# Side-chain changes in a nanobody against a Eubacteriales ATP-binding protein

The nanobody covers a patch of β-strands, with adjoining loops and part of a helix, on an ATP-binding protein from Eubacteriales. All structures and effects on binding described here come from computational prediction, not measurement.

Target sequence: MEELRIDASMENVDRLISILDERLEAVDCPMKTQLQLDVAVEEVFGNICQYAYGQAPGEAIVRMNITEQEANITFIDEGAPFNPLEKEEPDVEMEAMSENVGGLGIFMVKESMDAVTYEYNDGKNHLTIVKYLM

Starting nanobody: QVQLVESGGGLVQPGGSLRLSCAASGISVSGKPMGWYRQAPGKQRELVARSNKDGDLGYADSVKGRFTISRDNDKSTVYLQMNSLKPEDTAVYYCNIWNWSSGSNIATQSWGQGTQVTVSS

Numbering is sequential along each chain. The binder's CDR1, CDR2 and framework gather around target Tyr132, while CDR3 reaches across the target strand spanning Asp114 to Tyr118. A script makes each candidate by changing the incumbent, the best binder so far.

## Candidate 1

Arg50Phe, Trp100Phe and Asn105Asp are introduced together. Arg50 lies against target Tyr132 and Met134, Trp100 covers target Lys110, Ala115 and Val116, and Asn105 hydrogen-bonds to target Leu85 and Lys110. The modelled interaction gets much weaker, and no reliable pose emerges. Phenylalanine cannot reproduce arginine's hydrogen bond to the Met134 backbone, which may contribute.

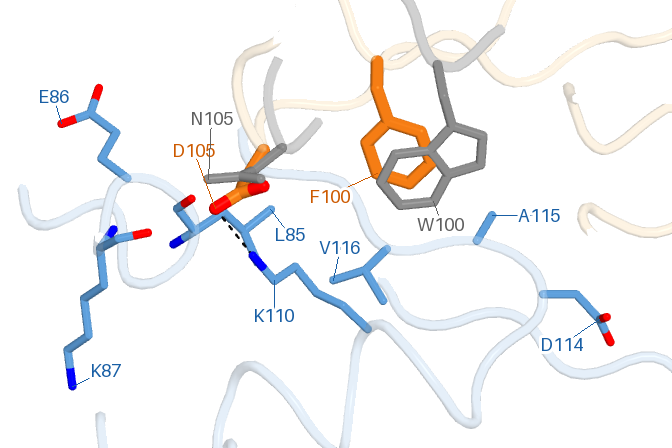
Asn105Asp and Trp100Phe near target Leu85, Lys110 and Val116, with old side chains gray, new ones orange and target residues blue. Each close-up shows one of several predicted models, with close polar atoms joined by dashes; the text counts only contacts that most of the models share.

## Candidate 2

Arg50Asn and Asn105Val replace side chains that hydrogen-bond to the target backbone at Met134 and Leu85, respectively. The result is a weaker modelled interaction. Asn50 reaches only target Tyr132, and Val105 touches target Leu85 and Lys110 without bonding to either. The lost hydrogen bonds are a plausible cause.

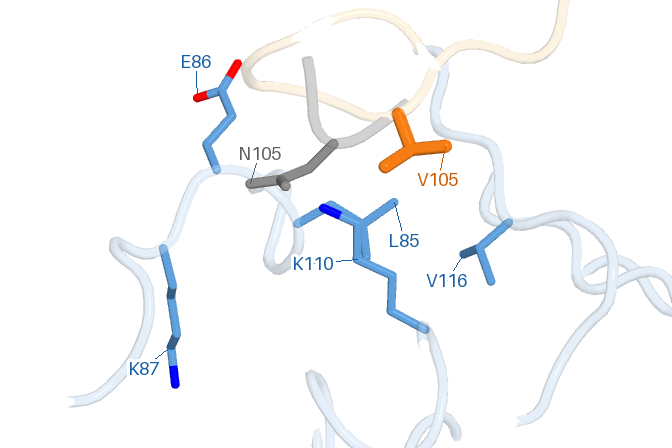
Asn105Val beside target Leu85 and Lys110.

## Candidate 3

Met34Phe and Ser51Ile alter residues that graze target Tyr132, and Gly58Met one that grazes target Met134. The modelled interaction weakens sharply, leaving the binder's placement uncertain. The added bulk may disturb the nanobody's own packing.

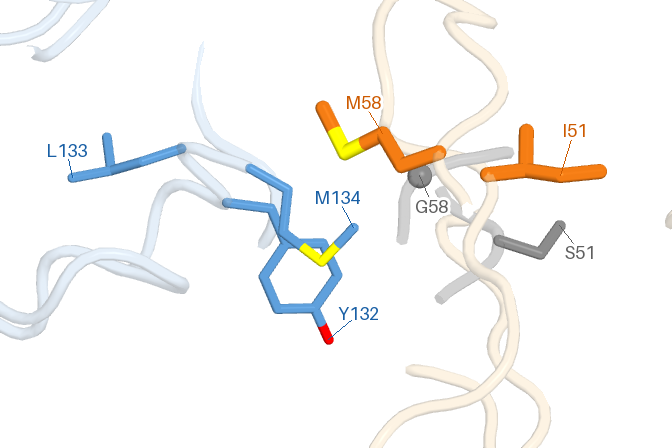
Gly58Met and Ser51Ile near target Tyr132 and Met134.

## Candidate 4

Pro33Val replaces a CDR1 proline resting on target Tyr132, and Tyr59Leu a ring at the fringe of target Met134. A much weaker modelled interaction follows, with no dependable pose. Proline's rigidity may help shape CDR1, although its effect is not isolated.

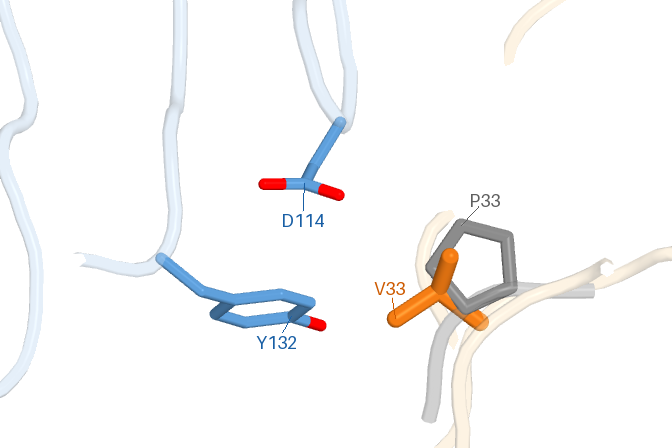
Pro33Val, overlaid on the incumbent's pose, near target Asp114 and Tyr132.

## Candidate 5

Pro33Asn, Asn105Gln and Ile106Ser affect contacts with target Tyr132, the Leu85–Lys110 pair and Tyr118, respectively. The modelled interaction becomes far weaker. Asn33 and Ser106 hydrogen-bond to the target backbone at Asp114 and Tyr118, while Gln105 moves to target Glu86. These polar contacts apparently cannot make up for the original bonds and packing.

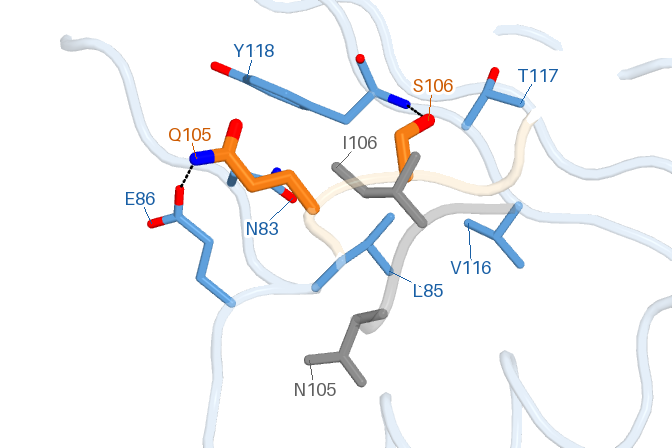
Asn105Gln and Ile106Ser near target Glu86 and Tyr118, with the incumbent overlaid on the new pose.

## Candidate 6

Arg50Asn and Tyr59Asn alter a close and a marginal neighbour of target Met134, while Asn105His alters the partner of target Leu85 and Lys110. The modelled interaction weakens. His105 hydrogen-bonds to target Lys87 and Lys110, but Asn50 loses Met134. As in candidate 2, binder Pro33 and Asn52 leave target Tyr132, suggesting that Arg50 holds this cluster together.

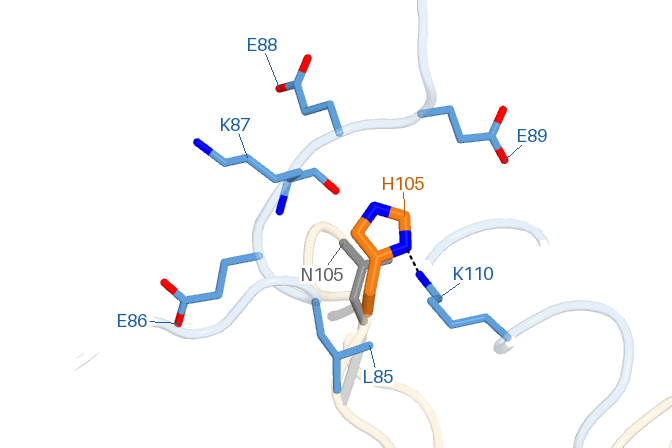
Asn105His among target Leu85, Lys87 and Lys110.

## Candidate 7

Trp98Tyr, Asn105Phe and Ile106Leu all fall in CDR3. Trp98 covers target Ala115, Thr117 and Val130, Asn105 bridges target Leu85 and Lys110, and Ile106 meets target Tyr118. The modelled interaction gets stronger, and this candidate becomes the incumbent.

Tyr98 keeps the same partners. Phe105 trades hydrogen bonds for packing against target Pro90, Phe107 and Lys110, and Leu106 reaches target Pro84, Val116 and Tyr118. Broader nonpolar contact probably explains the gain, though no single change can be credited.

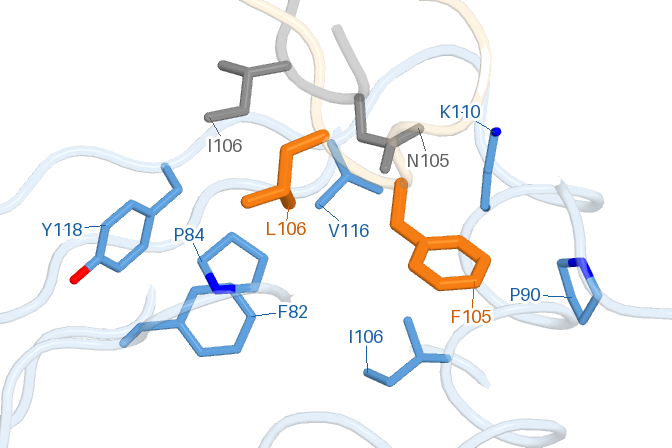
Asn105Phe and Ile106Leu with target Pro84, Pro90, Lys110, Val116 and Tyr118.

## Candidate 8

The new incumbent receives Pro33Arg, Gly58Arg and Leu106Phe. Pro33 touches target Tyr132, Gly58 skims target Met134, and Leu106 sits among target Pro84, Val116 and Tyr118. The modelled interaction is far weaker, and the complex cannot be placed with confidence. Three larger side chains, two of them charged, may be difficult to accommodate.

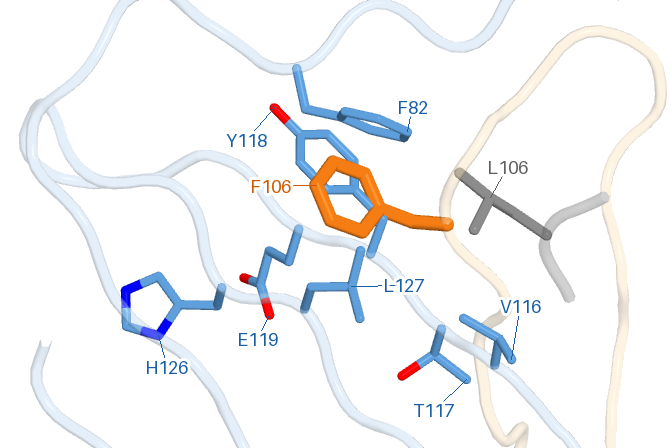
Leu106Phe, overlaid on the incumbent's pose, near target Val116 and Tyr118.

## Candidate 9

Pro33Gln, Tyr98Phe and Gly103Val replace the proline on target Tyr132, the ring over target Ala115, Thr117 and Val130, and a glycine brushing target Lys87. Together they greatly weaken the modelled interaction. Without a trustworthy pose, altered loop shape cannot be distinguished from loss of the tyrosine hydroxyl as the cause.

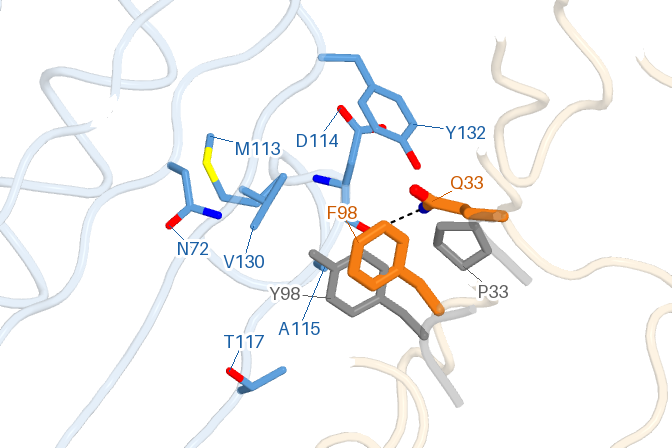
Tyr98Phe and Pro33Gln near target Thr117, Val130 and Tyr132.

## Candidate 10

Ser104Ala changes a residue scarcely touching target Lys110, and Leu106Gln one lodged against target Pro84, Val116 and Tyr118. The modelled interaction gets weaker. Neither new residue holds a steady contact, and binder Ala107 loses its backbone hydrogen bond with target Val116. A polar amide probably suits this largely nonpolar patch poorly.

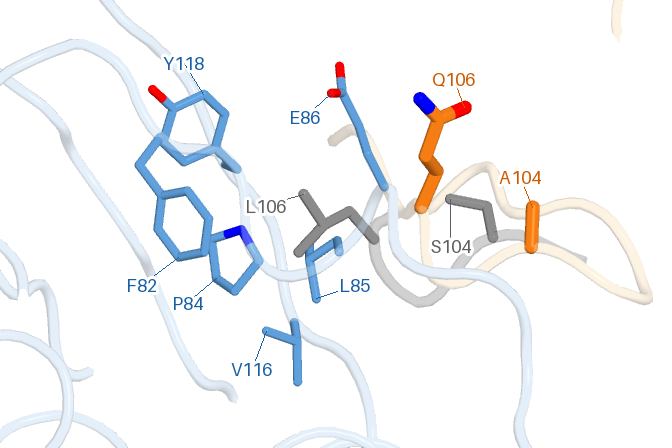
Leu106Gln and Ser104Ala near target Pro84, Val116 and Tyr118.

## Candidate 11

Asn52Gly removes a side chain lying on target Tyr132, and Phe105Ser replaces the ring against target Pro90, Phe107 and Lys110. This pair yields a weaker modelled interaction. The Ser105 backbone bonds to target Asn83, but binder Leu106 and Ala107 lose their hold on target Val116. The ring may therefore help seat its CDR3 neighbours.

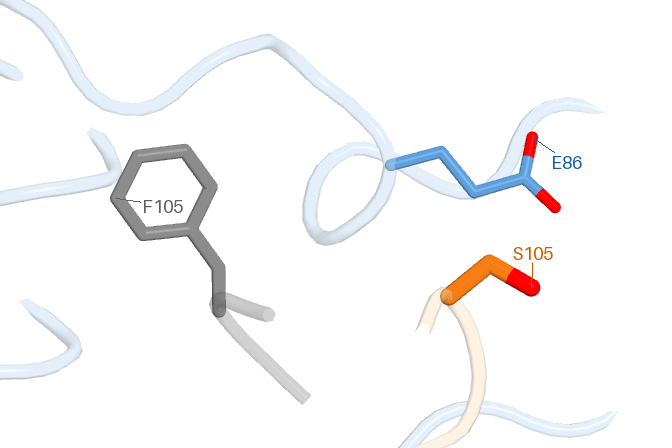
Phe105Ser near target Glu86, with the incumbent overlaid on the new pose.

## Candidate 12

Asn52Val alters a contact with target Tyr132, and Ala107Ile a residue whose backbone pairs with target Val116. The modelled interaction weakens greatly, and no convincing arrangement is found. Branched side chains might crowd either site.

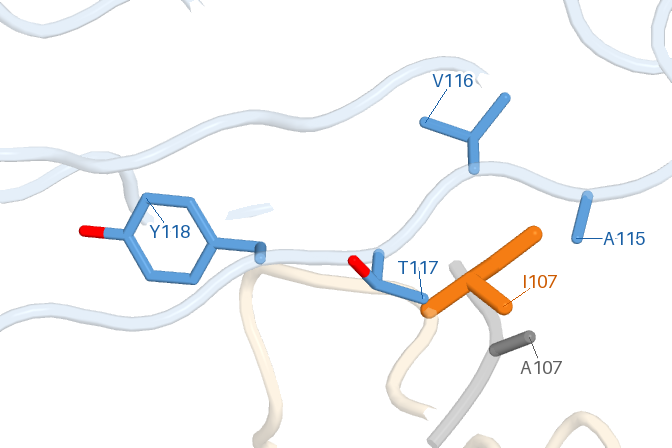
Ala107Ile, overlaid on the incumbent's pose, beside target Ala115 to Tyr118.

## Candidate 13

Tyr98Ser, Phe105Tyr and Leu106Phe change residues whose target partners include Val130, Pro90 and Tyr118, respectively. The modelled interaction comes out much weaker. Tyr105 still meets target Phe107 and Lys110, but Ser98 and Phe106 make only glancing contacts, and binder Ala107 loses its backbone bond. Reduced coverage of the strands is the likely cost.

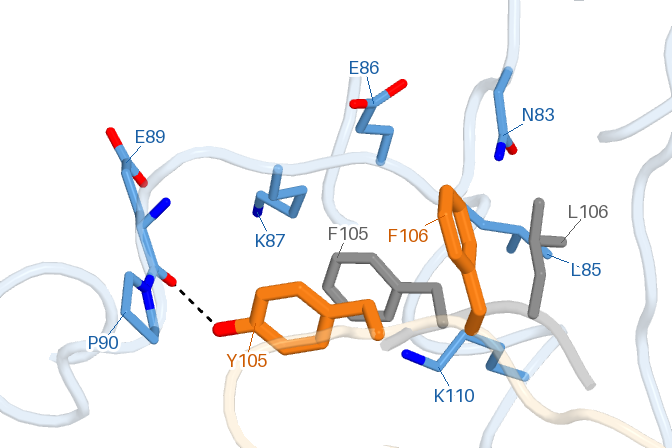
Phe105Tyr and Leu106Phe near target Asn83, Leu85, Glu89 and Lys110.

## Candidate 14

Arg50Ser and Gly58Leu replace a bonded and a peripheral neighbour of target Met134, while Phe105Leu replaces the ring at target Pro90, Phe107 and Lys110. The outcome is a far weaker modelled interaction with no settled pose. Losing arginine's reach may matter again, but its share is unclear.

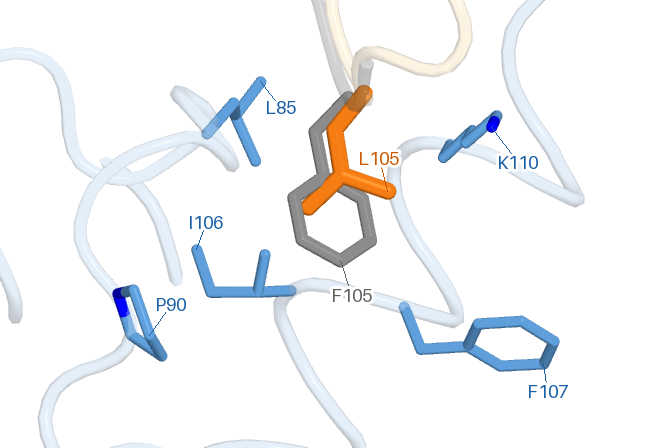
Phe105Leu near target Pro90, Phe107 and Lys110.

## Candidate 15

Lys53Arg changes a residue that hydrogen-bonds to the target backbone at Lys110, Glu111 and Met113, and Tyr59Trp one that hardly reaches target Met134. The modelled interaction loses strength. Arg53 lacks the Glu111 bond, and Trp59 remains peripheral. Lysine's compact ammonium group may fit the carbonyls at this helix end better than a flat guanidinium.

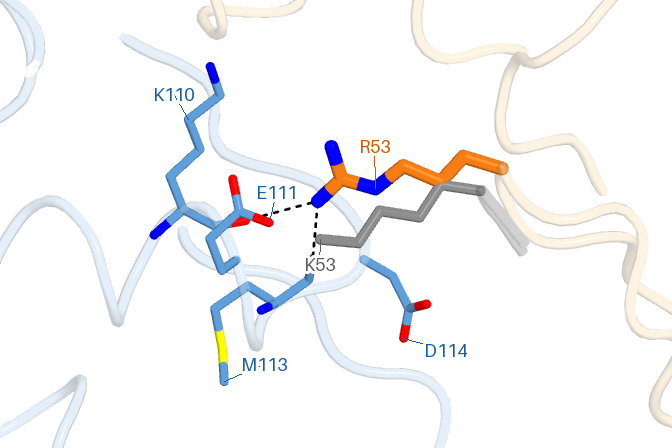
Lys53Arg beside target Lys110, Glu111 and Met113.

## Candidate 16

Arg50Trp and Asn52Phe replace two residues against target Tyr132, and Tyr59Glu one skirting target Met134. The modelled interaction gets much weaker, with no credible pose. Two large rings may crowd Tyr132 while sacrificing arginine's hydrogen bond.

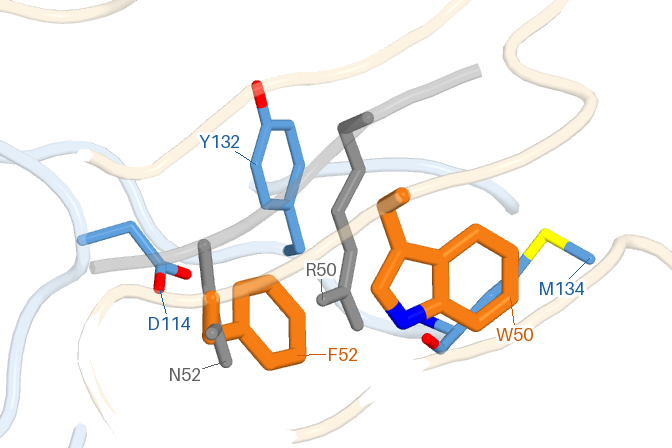
Asn52Phe and Arg50Trp near target Asp114, Tyr132 and Met134.

## Candidate 17

Gly103Pro replaces the glycine brushing target Lys87, and Leu106Ile restores the starting residue where leucine meets target Pro84, Val116 and Tyr118. The modelled interaction strengthens, and both changes are kept.

Ile106 now contacts target Asn83, Val116, Thr117 and Tyr118, and binder Phe105 also reaches Val116. Pro103 has no persistent target contact, so it may act by stiffening CDR3. The two contributions cannot be separated.

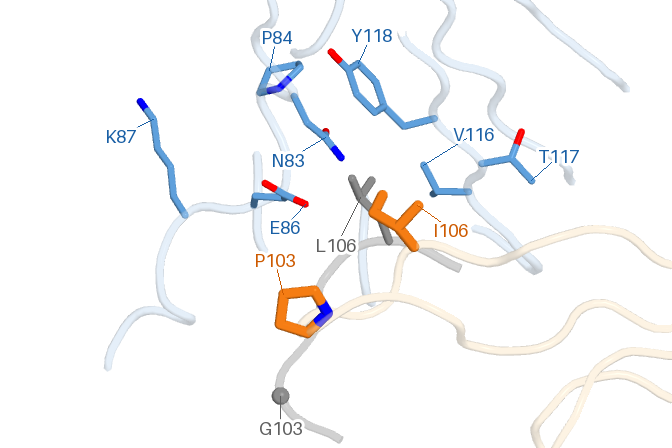
Leu106Ile and Gly103Pro near target Asn83, Lys87, Val116 and Tyr118.

## The resulting design and the target's preferences

Candidate 17 is the best overall, with a confidently predicted interface and a much stronger modelled interaction than the starting nanobody. Its net changes are Trp98Tyr, Gly103Pro and Asn105Phe.

Final sequence: QVQLVESGGGLVQPGGSLRLSCAASGISVSGKPMGWYRQAPGKQRELVARSNKDGDLGYADSVKGRFTISRDNDKSTVYLQMNSLKPEDTAVYYCNIYNWSSPSFIATQSWGQGTQVTVSS

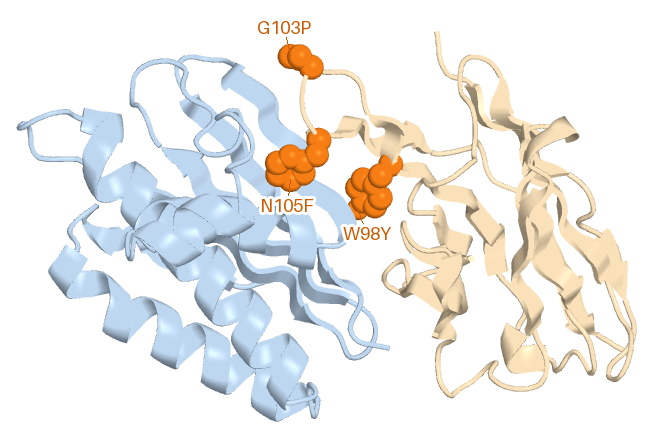
The final complex, with the target pale blue, the binder pale orange and side chains that differ from the start as orange spheres.

The predictions favor keeping the binder's polar anchors: Arg50 at the backbone of target Met134, Lys53 at the helix end and Tyr37 at target Glu70. Binder Pro33, Leu47 and Asn52 complete the packing around target Tyr132.

In CDR3, they favor an aromatic ring at 98 over target Ala115, Thr117 and Val130, phenylalanine at 105 against target Lys110, and an aliphatic side chain at 106 beside target Tyr118. Proline is accommodated at 103, and the small Ala107 pairs its backbone with target Val116.

They disfavor replacing Pro33 or Arg50, adding bulk at 52, 58 or 107, shrinking 98 or 105 to serine, and placing polar or aromatic residues at 106. Because every candidate combines changes, these preferences for individual positions remain inferences.